# Shaping a nanobody against a Serratia RHS protein

The surface this nanobody covers combines a loop bearing proline, tryptophan and asparagine, a helix bearing lysines and a histidine, an adjoining strand, and a patch of serines and phenylalanine. It belongs to an RHS repeat-associated core domain-containing protein from Serratia. All structures and binding effects described here are computed, not measured.

Target sequence: MGCYLTPDPIGLAGGENPYAYVKNPLAWIDPLGLVPCPFKFSNNFETKLKKHAQDIYETSRKLGVPVAKGDKEGMKNFILSIVNDGSNLANPKFPWNTIESTSAYVKGKAVVLVNNSTNEILTFLHKDRISSFLQEAIK

Starting nanobody: QVQLQESGGGLVQAGGSLRLSCAASGSISDVNYAGWYRQAPGKQREFVAISVGSSTKYAGSVKGRFTISRDNAKNTVYLQMNSLEPEDTAVYYCNVDYDETDYWGQGTQVTVSA

The two are predicted to dock like this:
Amino acid sequence: MGCYLTPDPIGLAGGENPYAYVKNPLAWIDPLGLVPCPFKFSNNFETKLKKHAQDIYETSRKLGVPVAKGDKEGMKNFILSIVNDGSNLANPKFPWNTIESTSAYVKGKAVVLVNNSTNEILTFLHKDRISSFLQEAIK
Amino acid sequence: QVQLQESGGGLVQAGGSLRLSCAASGSISDVNYAGWYRQAPGKQREFVAISVGSSTKYAGSVKGRFTISRDNAKNTVYLQMNSLEPEDTAVYYCNVDYDETDYWGQGTQVTVSA
């Protein structure tokens, strides 16, 4: 038995507003009895870790789970802990770059974006340093 | 660094049309999104239109009247504004998110007279 990727939860119900989202992620029922696909990092995610390392250190420290400087596996584990907790899901679907279905997970000041079609983790951002579009998307 | 320059604003009678342009100093084919916001005096900046990949979205107040488009070869984002109303009077700002950094133009004034 395989896994499933998140369907389009806010299709026509989301309308034309790019900030539309579904508040309760537990409303997504697996119609085939499958489990959700595991989250994964892209082959090039090391570049994102380098770019956002200071944000990862700051946000993890503020959450009481500091990641040591240079600890790439600790950074990845911190990010996974955020997306594997469904209560952190702030927006289950919004468009980003060429991706029609991106989800955003938020814990404290940490923001993680995920491609719903592949379950790839796209990037890590600090909540206070994101664009106006993302600010609205994660409200 | 990406620099954005808006043009095409001005004074127009109600019911008229304007086309705003936003020229970028770099390629816009790689942006995470491109969009337009506006700010009327004494009000907060508000969303107008956004282009993300093949999708477009509009504020309800402008849907059906405004059209966002991009010309990646010219590195330019457009906002076609039809059936303008006095309530559309504002400074219009071009906005792009390139490489997870938010860039804004200086704004262009649009004034719609009754």

Numbering runs sequentially along each chain rather than by an antibody scheme. Each candidate is built on the current lead, the best design so far, and compared with it.

## 1. E to D at position 100

Problem: The binder's E100, in CDR3, forms salt bridges with target K48 and K51, hydrogen-bonds to H52 and T123, and rests against T123 and L125. Is the D variant predicted to bind better, worse or the same?

Solution: Better, and it becomes the current lead. D100 gives up the K51 bridge but keeps the other contacts and settles against H52. Binder D99 now leans on target K51, while binder D30 and S54 gain hydrogen bonds to target N97 and E100, respectively. The shorter acid may let the nanobody sit more snugly.

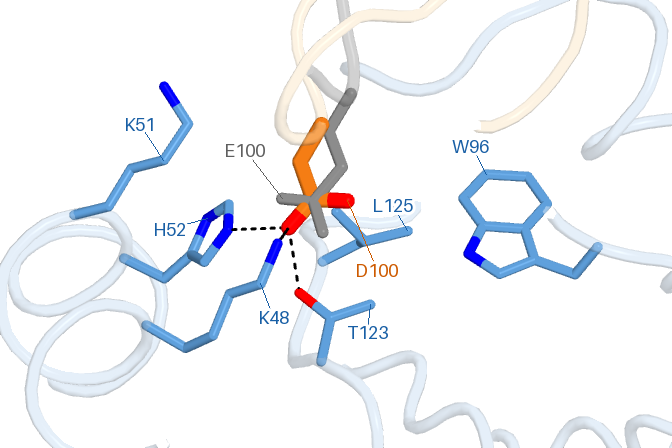
E to D at position 100 near target K48, K51, H52, T123 and L125, with the old side chain gray, the new one orange and target residues blue. Each close-up shows one of several predicted models, with close polar atoms joined by dashes; the discussion ignores those that don't recur across predictions.

## 2. S to R at position 55

Problem: The binder's S55, in CDR2, hydrogen-bonds to target E100. Where does the R variant stand in predicted binding?

Solution: Far behind the lead, with no reliable placement on the target. Arginine could in principle pair with the glutamate, but its bulk may not fit here.

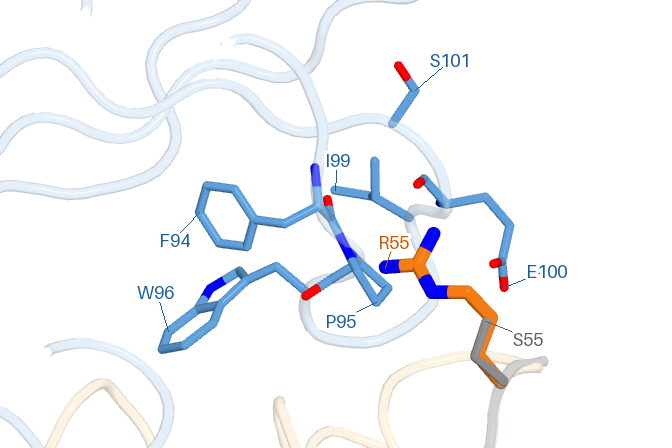
S to R at position 55, overlaid on the earlier pose, near target P95, W96 and E100.

## 3. D to H at position 30 and S to N at position 54

Problem: The binder's D30, in CDR1, hydrogen-bonds to target N97, and its S54, in CDR2, bonds to target E100 through backbone and side chain. Following both mutations, how does modelled binding compare?

Solution: It is far worse, and the docking is uncertain. Either change could disturb the bonds to the target loop, and their effects cannot be separated.

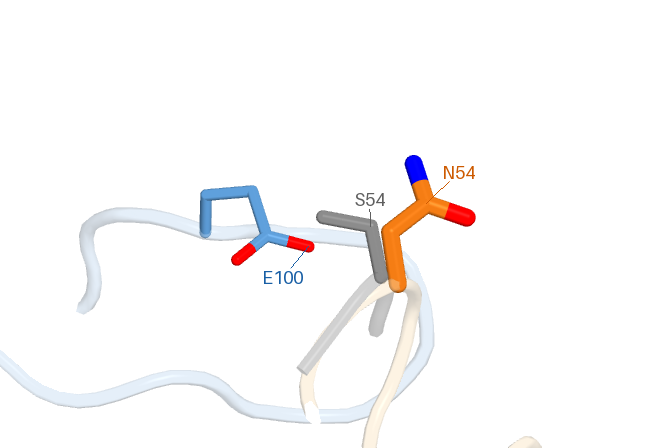
S to N at position 54, overlaid on the earlier pose, beside target E100.

## 4. N to D at position 32

Problem: The binder's N32, in CDR1, lies against target W96, hydrogen-bonds to W96 and N97, and pairs backbones with N97. Would D be worth keeping?

Solution: No, predicted binding declines steeply, and no dependable complex emerges. Aspartate has nearly the same shape but adds a charge and lacks the amide's hydrogen-bond donor, which this site probably uses.

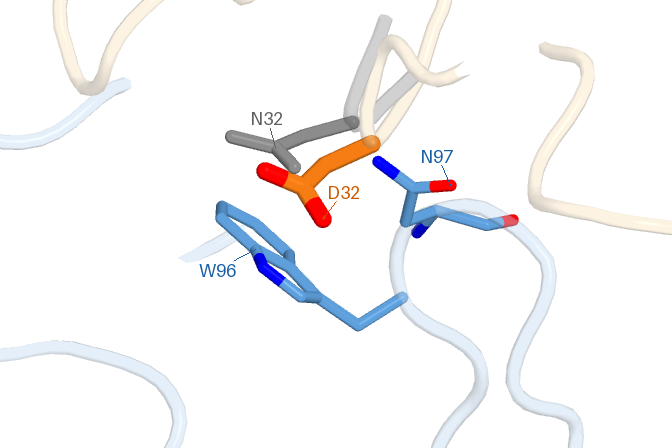
N to D at position 32, overlaid on the earlier pose, with target W96 and N97.

## 5. D to W at position 99

Problem: The binder's D99, in CDR3, forms a salt bridge with target K48 and holds K51 through close contact and a backbone hydrogen bond. What would you anticipate from W?

Solution: A large predicted decline, with no clear binding position. A bulky neutral ring probably cannot stand in for an acid beside these lysines.

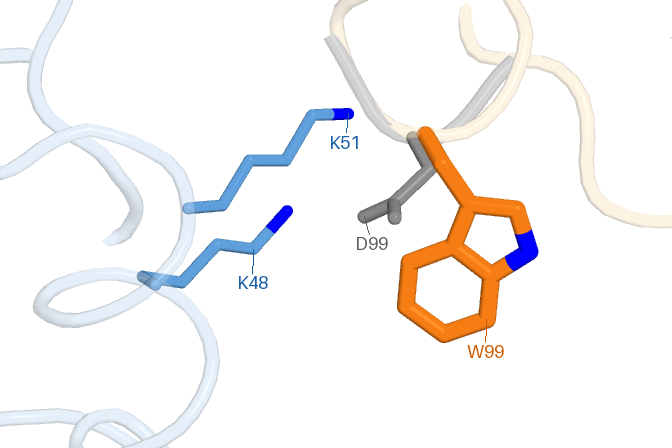
D to W at position 99 near target K48 and K51.

## 6. Y to V at position 33

Problem: The binder's Y33, in CDR1, touches target W96, S131 and F133 and hydrogen-bonds to S131. Is the V variant expected to be better, worse or the same?

Solution: Far worse, and its placement is unresolved. Short, branched valine may lack the reach to cover this largely aromatic patch.

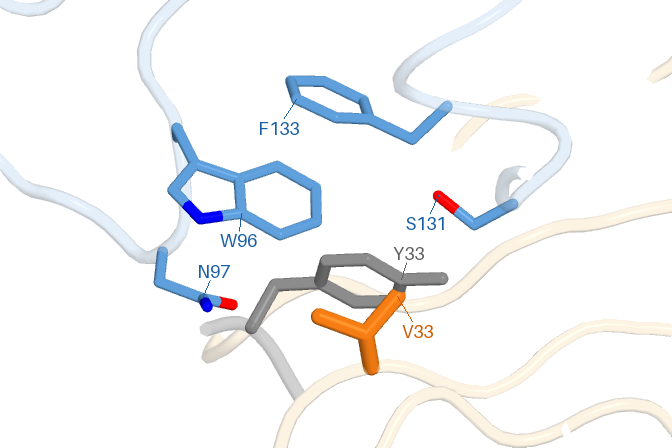
Y to V at position 33 with target W96, S131 and F133.

## 7. D to T at position 30

Problem: The binder's D30 hydrogen-bonds to target N97 at the edge of CDR1's contact area. Where does the T variant stand?

Solution: Far behind in predicted binding, without a trustworthy docking. That lone contact hardly explains so large a drop, though aspartate may also help shape CDR1.

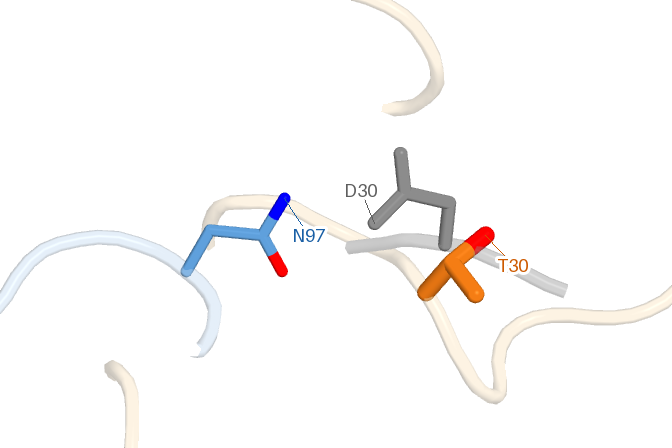
D to T at position 30 beside target N97.

## 8. Y to L at position 33 and D to G at position 99

Problem: The binder's Y33 covers target W96, S131 and F133, while its D99 engages target K48 and K51. How does the double mutant compare?

Solution: It is predicted to bind far worse and finds no settled position. Leucine changes the fit at the aromatic patch and glycine removes an acid from the lysines, so either could be responsible.

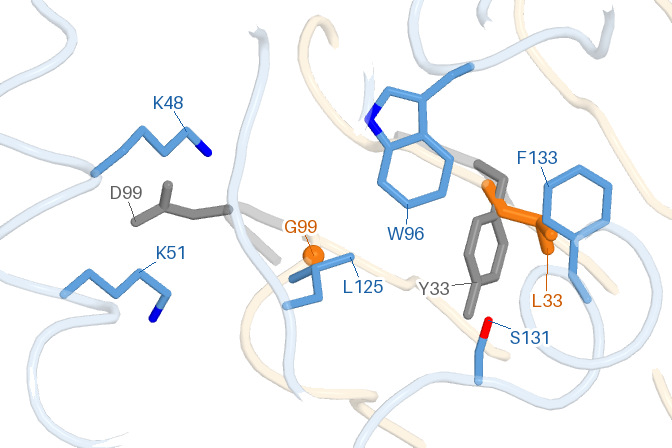
Y to L at position 33 and D to G at position 99, overlaid on the earlier pose, with target K48, K51, W96, S131 and F133.

## 9. S to R at position 54 and D to E at position 102

Problem: The binder's S54 bonds to target E100 through backbone and side chain, and its D102, in CDR3, touches target S131. Would this pair be worth keeping?

Solution: Yes, predicted binding improves greatly, making this the current lead. R54 retains only the backbone bond, and E102 still touches S131, so the contacts do not explain the gain. Arginine's charge near target E100 or glutamate's longer reach might help, but neither is tested alone.

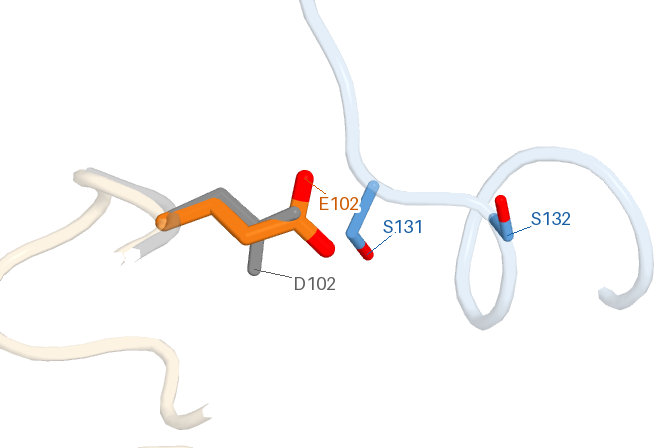
D to E at position 102 with target S131 and S132.

## 10. N to S at position 32

Problem: The binder's N32 hydrogen-bonds to target W96 and N97, besides resting on W96 and pairing backbones with N97. What would you anticipate from S?

Solution: A large decline in modelled binding. S32 touches both residues and keeps the backbone pairing, but the other hydrogen bonds vanish, as does binder V31's backbone bond to target N97. Serine seems too short to maintain the network.

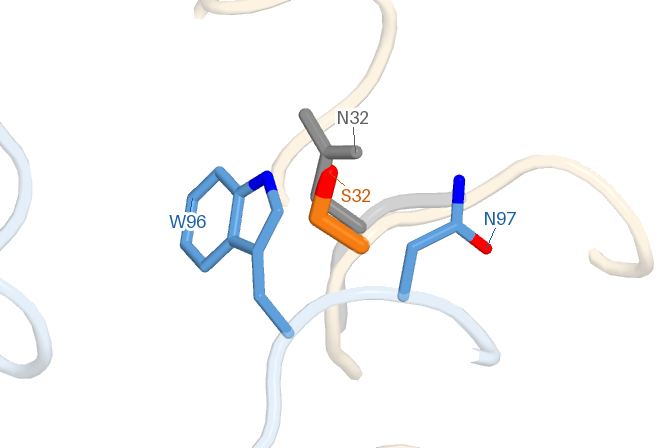
N to S at position 32 with target W96 and N97.

## 11. Y to W at position 33 and I to Q at position 50

Problem: The binder's Y33 contacts target W96, S131 and F133, and its I50, in CDR2, also meets F133. Is this candidate predicted to be better, worse or the same?

Solution: Worse. Both new residues preserve the old contacts, and binder R54 gains contact with target E100, but binder E102 leaves target S131. The larger ring may crowd the site, or polar glutamine may suit F133 poorly.

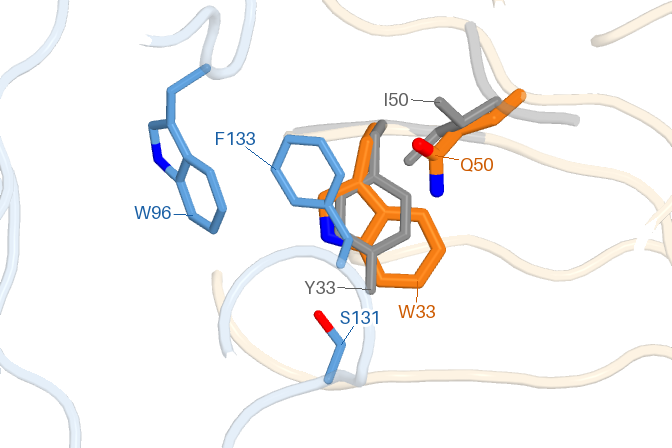
Y to W at position 33 and I to Q at position 50 with target W96, S131 and F133.

## 12. Y to M at position 33 and G to S at position 53

Problem: The binder's Y33 spans target W96, S131 and F133, while its G53, in CDR2, pairs backbones with target N97. Where does this candidate stand?

Solution: Ahead in predicted binding, so it is the new lead. M33 touches only F133. S53 keeps the backbone pairing, nestles against target T98, and hydrogen-bonds to T98's backbone and to target E100. Binder R54 and S55 gain contact with target E100 and P95, respectively, while binder N32 loses its bond to W96. Serine's added bonds plausibly help, although the credit cannot be divided.

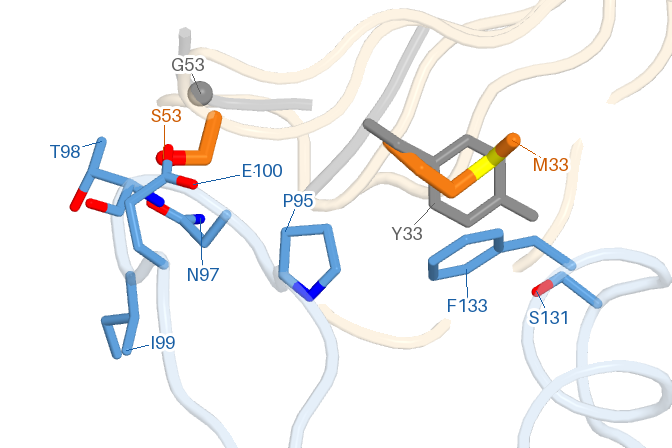
G to S at position 53 and Y to M at position 33 with target N97, T98, E100, S131 and F133.

## 13. N to Y at position 32 and D to H at position 100

Problem: The binder's N32 holds target W96 and N97, and its D100 bridges to target K48 while contacting H52, T123 and L125. Following both mutations, how does binding compare?

Solution: It is predicted to be far worse, with no credible arrangement of the complex. Tyrosine may crowd the loop, and histidine removes the negative charge facing K48. Either might suffice.

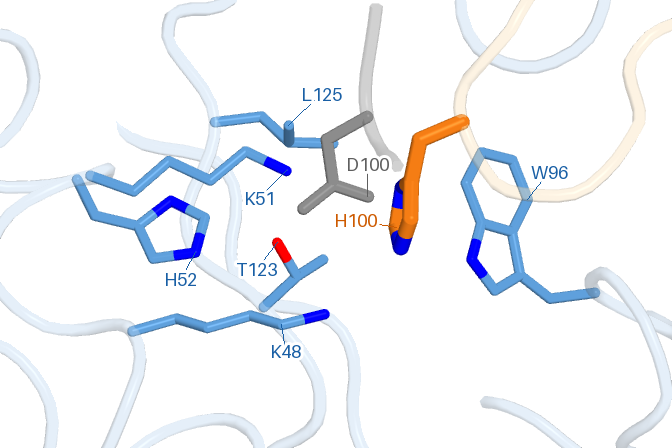
D to H at position 100 near target K48, H52, T123 and L125.

## 14. K to R at position 57

Problem: The binder's K57, in CDR2, makes no lasting contact with the target. Would R be worth keeping?

Solution: Not especially, since predicted binding barely changes, and the lead stays. Binder D97 gains contact with target S131, but R57 also stays clear of the target, which probably makes this like-charged swap immaterial.

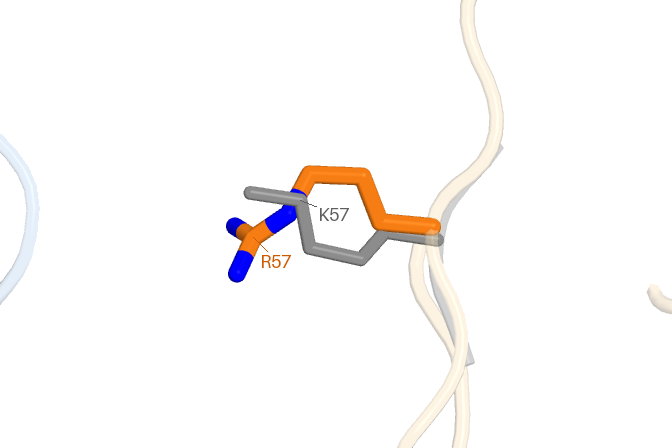
K to R at position 57, with no target residue near enough to draw.

## 15. N to G at position 32

Problem: In the current lead, N32 rests on target W96 and bonds to target N97 through side chain and backbone. What would you anticipate from G?

Solution: A predicted decline. G32 only grazes N97, and binder D99 loses its close fit against target K51. Binder M33 now reaches target W96 and binder D97 bonds to target S131, but these gains apparently cannot replace the amide and the backbone pairing.

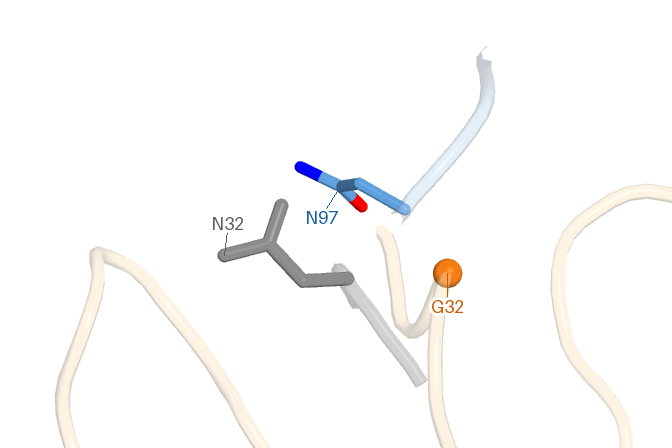
N to G at position 32 beside target N97, with the old binder overlaid on the new pose.

## 16. R to F at position 54 and D to L at position 100

Problem: The binder's R54 lies against target E100 and bonds to it through the backbone, while its D100 engages target K48, H52, T123 and L125. Is this candidate expected to be better, worse or the same?

Solution: Far worse, and it cannot be placed with confidence. Both mutations put a hydrophobic group where a charge sat near an opposite charge, and either may be costly.

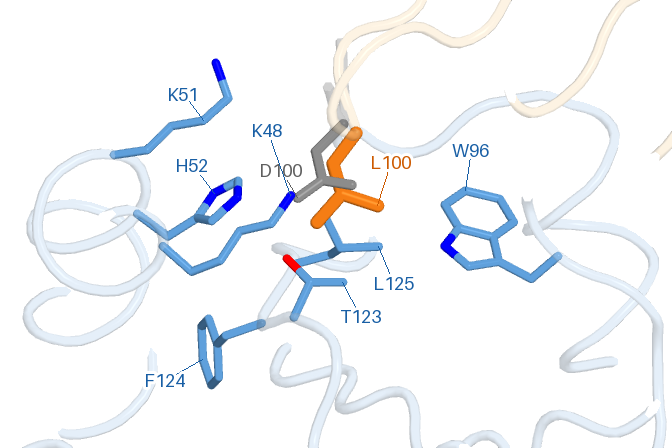
D to L at position 100, overlaid on the earlier pose, near target K48, H52, T123 and L125.

## 17. M to G at position 33 and D to L at position 100

Problem: The binder's M33 touches target F133, and its D100 makes a salt bridge to target K48 and hydrogen bonds to H52 and T123. Where does this candidate stand?

Solution: Far behind in the prediction, again with uncertain docking. Leucine cannot make those polar contacts, which casts suspicion on it in both pairings, but glycine also strips away the side chain that meets F133.

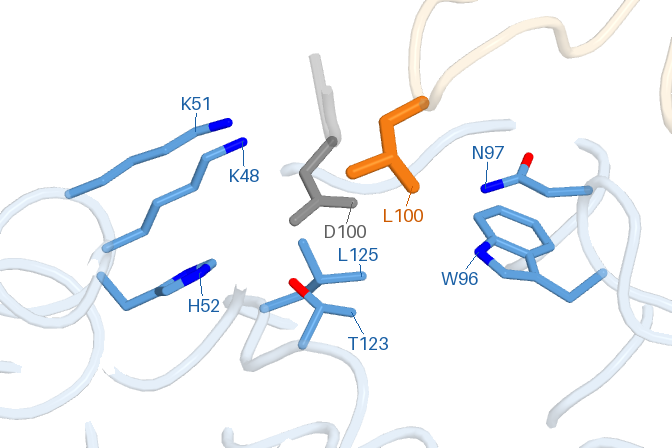
D to L at position 100 with target K48, K51, H52, T123 and L125.

## 18. I to A at position 50

Problem: The binder's I50 sits against target F133. Following a change to A, how does binding compare?

Solution: It is predicted to be better, and this candidate takes the lead. A50 still touches F133. The binder's framework Y37 gains a hydrogen bond to F133's backbone, its D97 to target S131, and its N32 to target W96. Binder R54 loses its close fit against target E100, and binder T101 its bond to target K51. The smaller side chain probably lets F133 settle deeper.

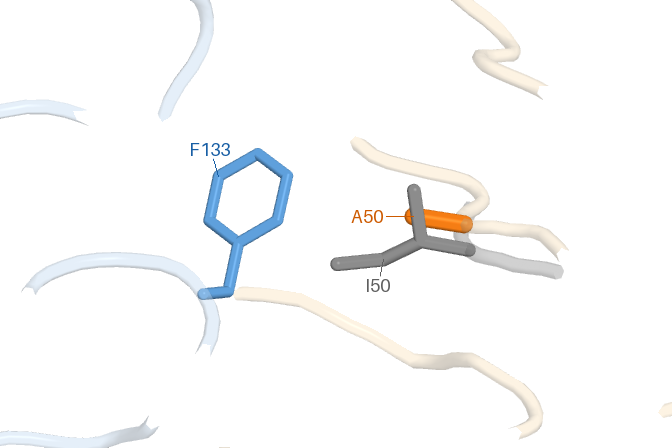
I to A at position 50 beside target F133.

## What this target wants from a binder

Candidate 18 is the best overall, with a confidently modelled interface and far better predicted binding than the start. It carries M33, A50, S53, R54, D100 and E102.

Final nanobody: QVQLQESGGGLVQAGGSLRLSCAASGSISDVNMAGWYRQAPGKQREFVAASVSRSTKYAGSVKGRFTISRDNAKNTVYLQMNSLEPEDTAVYYCNVDYDDTEYWGQGTQVTVSA

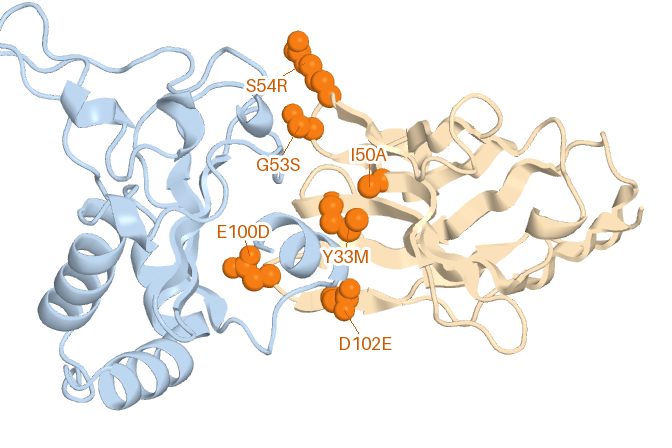
The final complex, with the target pale blue, the binder pale orange and the side chains that differ from the start as orange spheres.

Facing target K48 and K51, the predictions favor short acids at binder positions 99 and 100, with D100 also bonding to target H52 and T123. Every candidate that removes either acid fares far worse, although most carry another mutation too.

Along the target loop from P95 to E100, they favor a close hydrogen-bond network built from binder D30, N32, S53 and S55, with V52 against target P95 and W96. N32 outperforms every replacement tried. R54 is favored together with E102, which in the final model bonds to target S132.

Around target F133, they favor nonpolar contact with room to spare: alanine at binder position 50 and flexible methionine at 33, the latter gained alongside S53. They argue against valine at 33, threonine at 30, arginine at 55, and giving up the amide at 32 or the charges that face the lysines.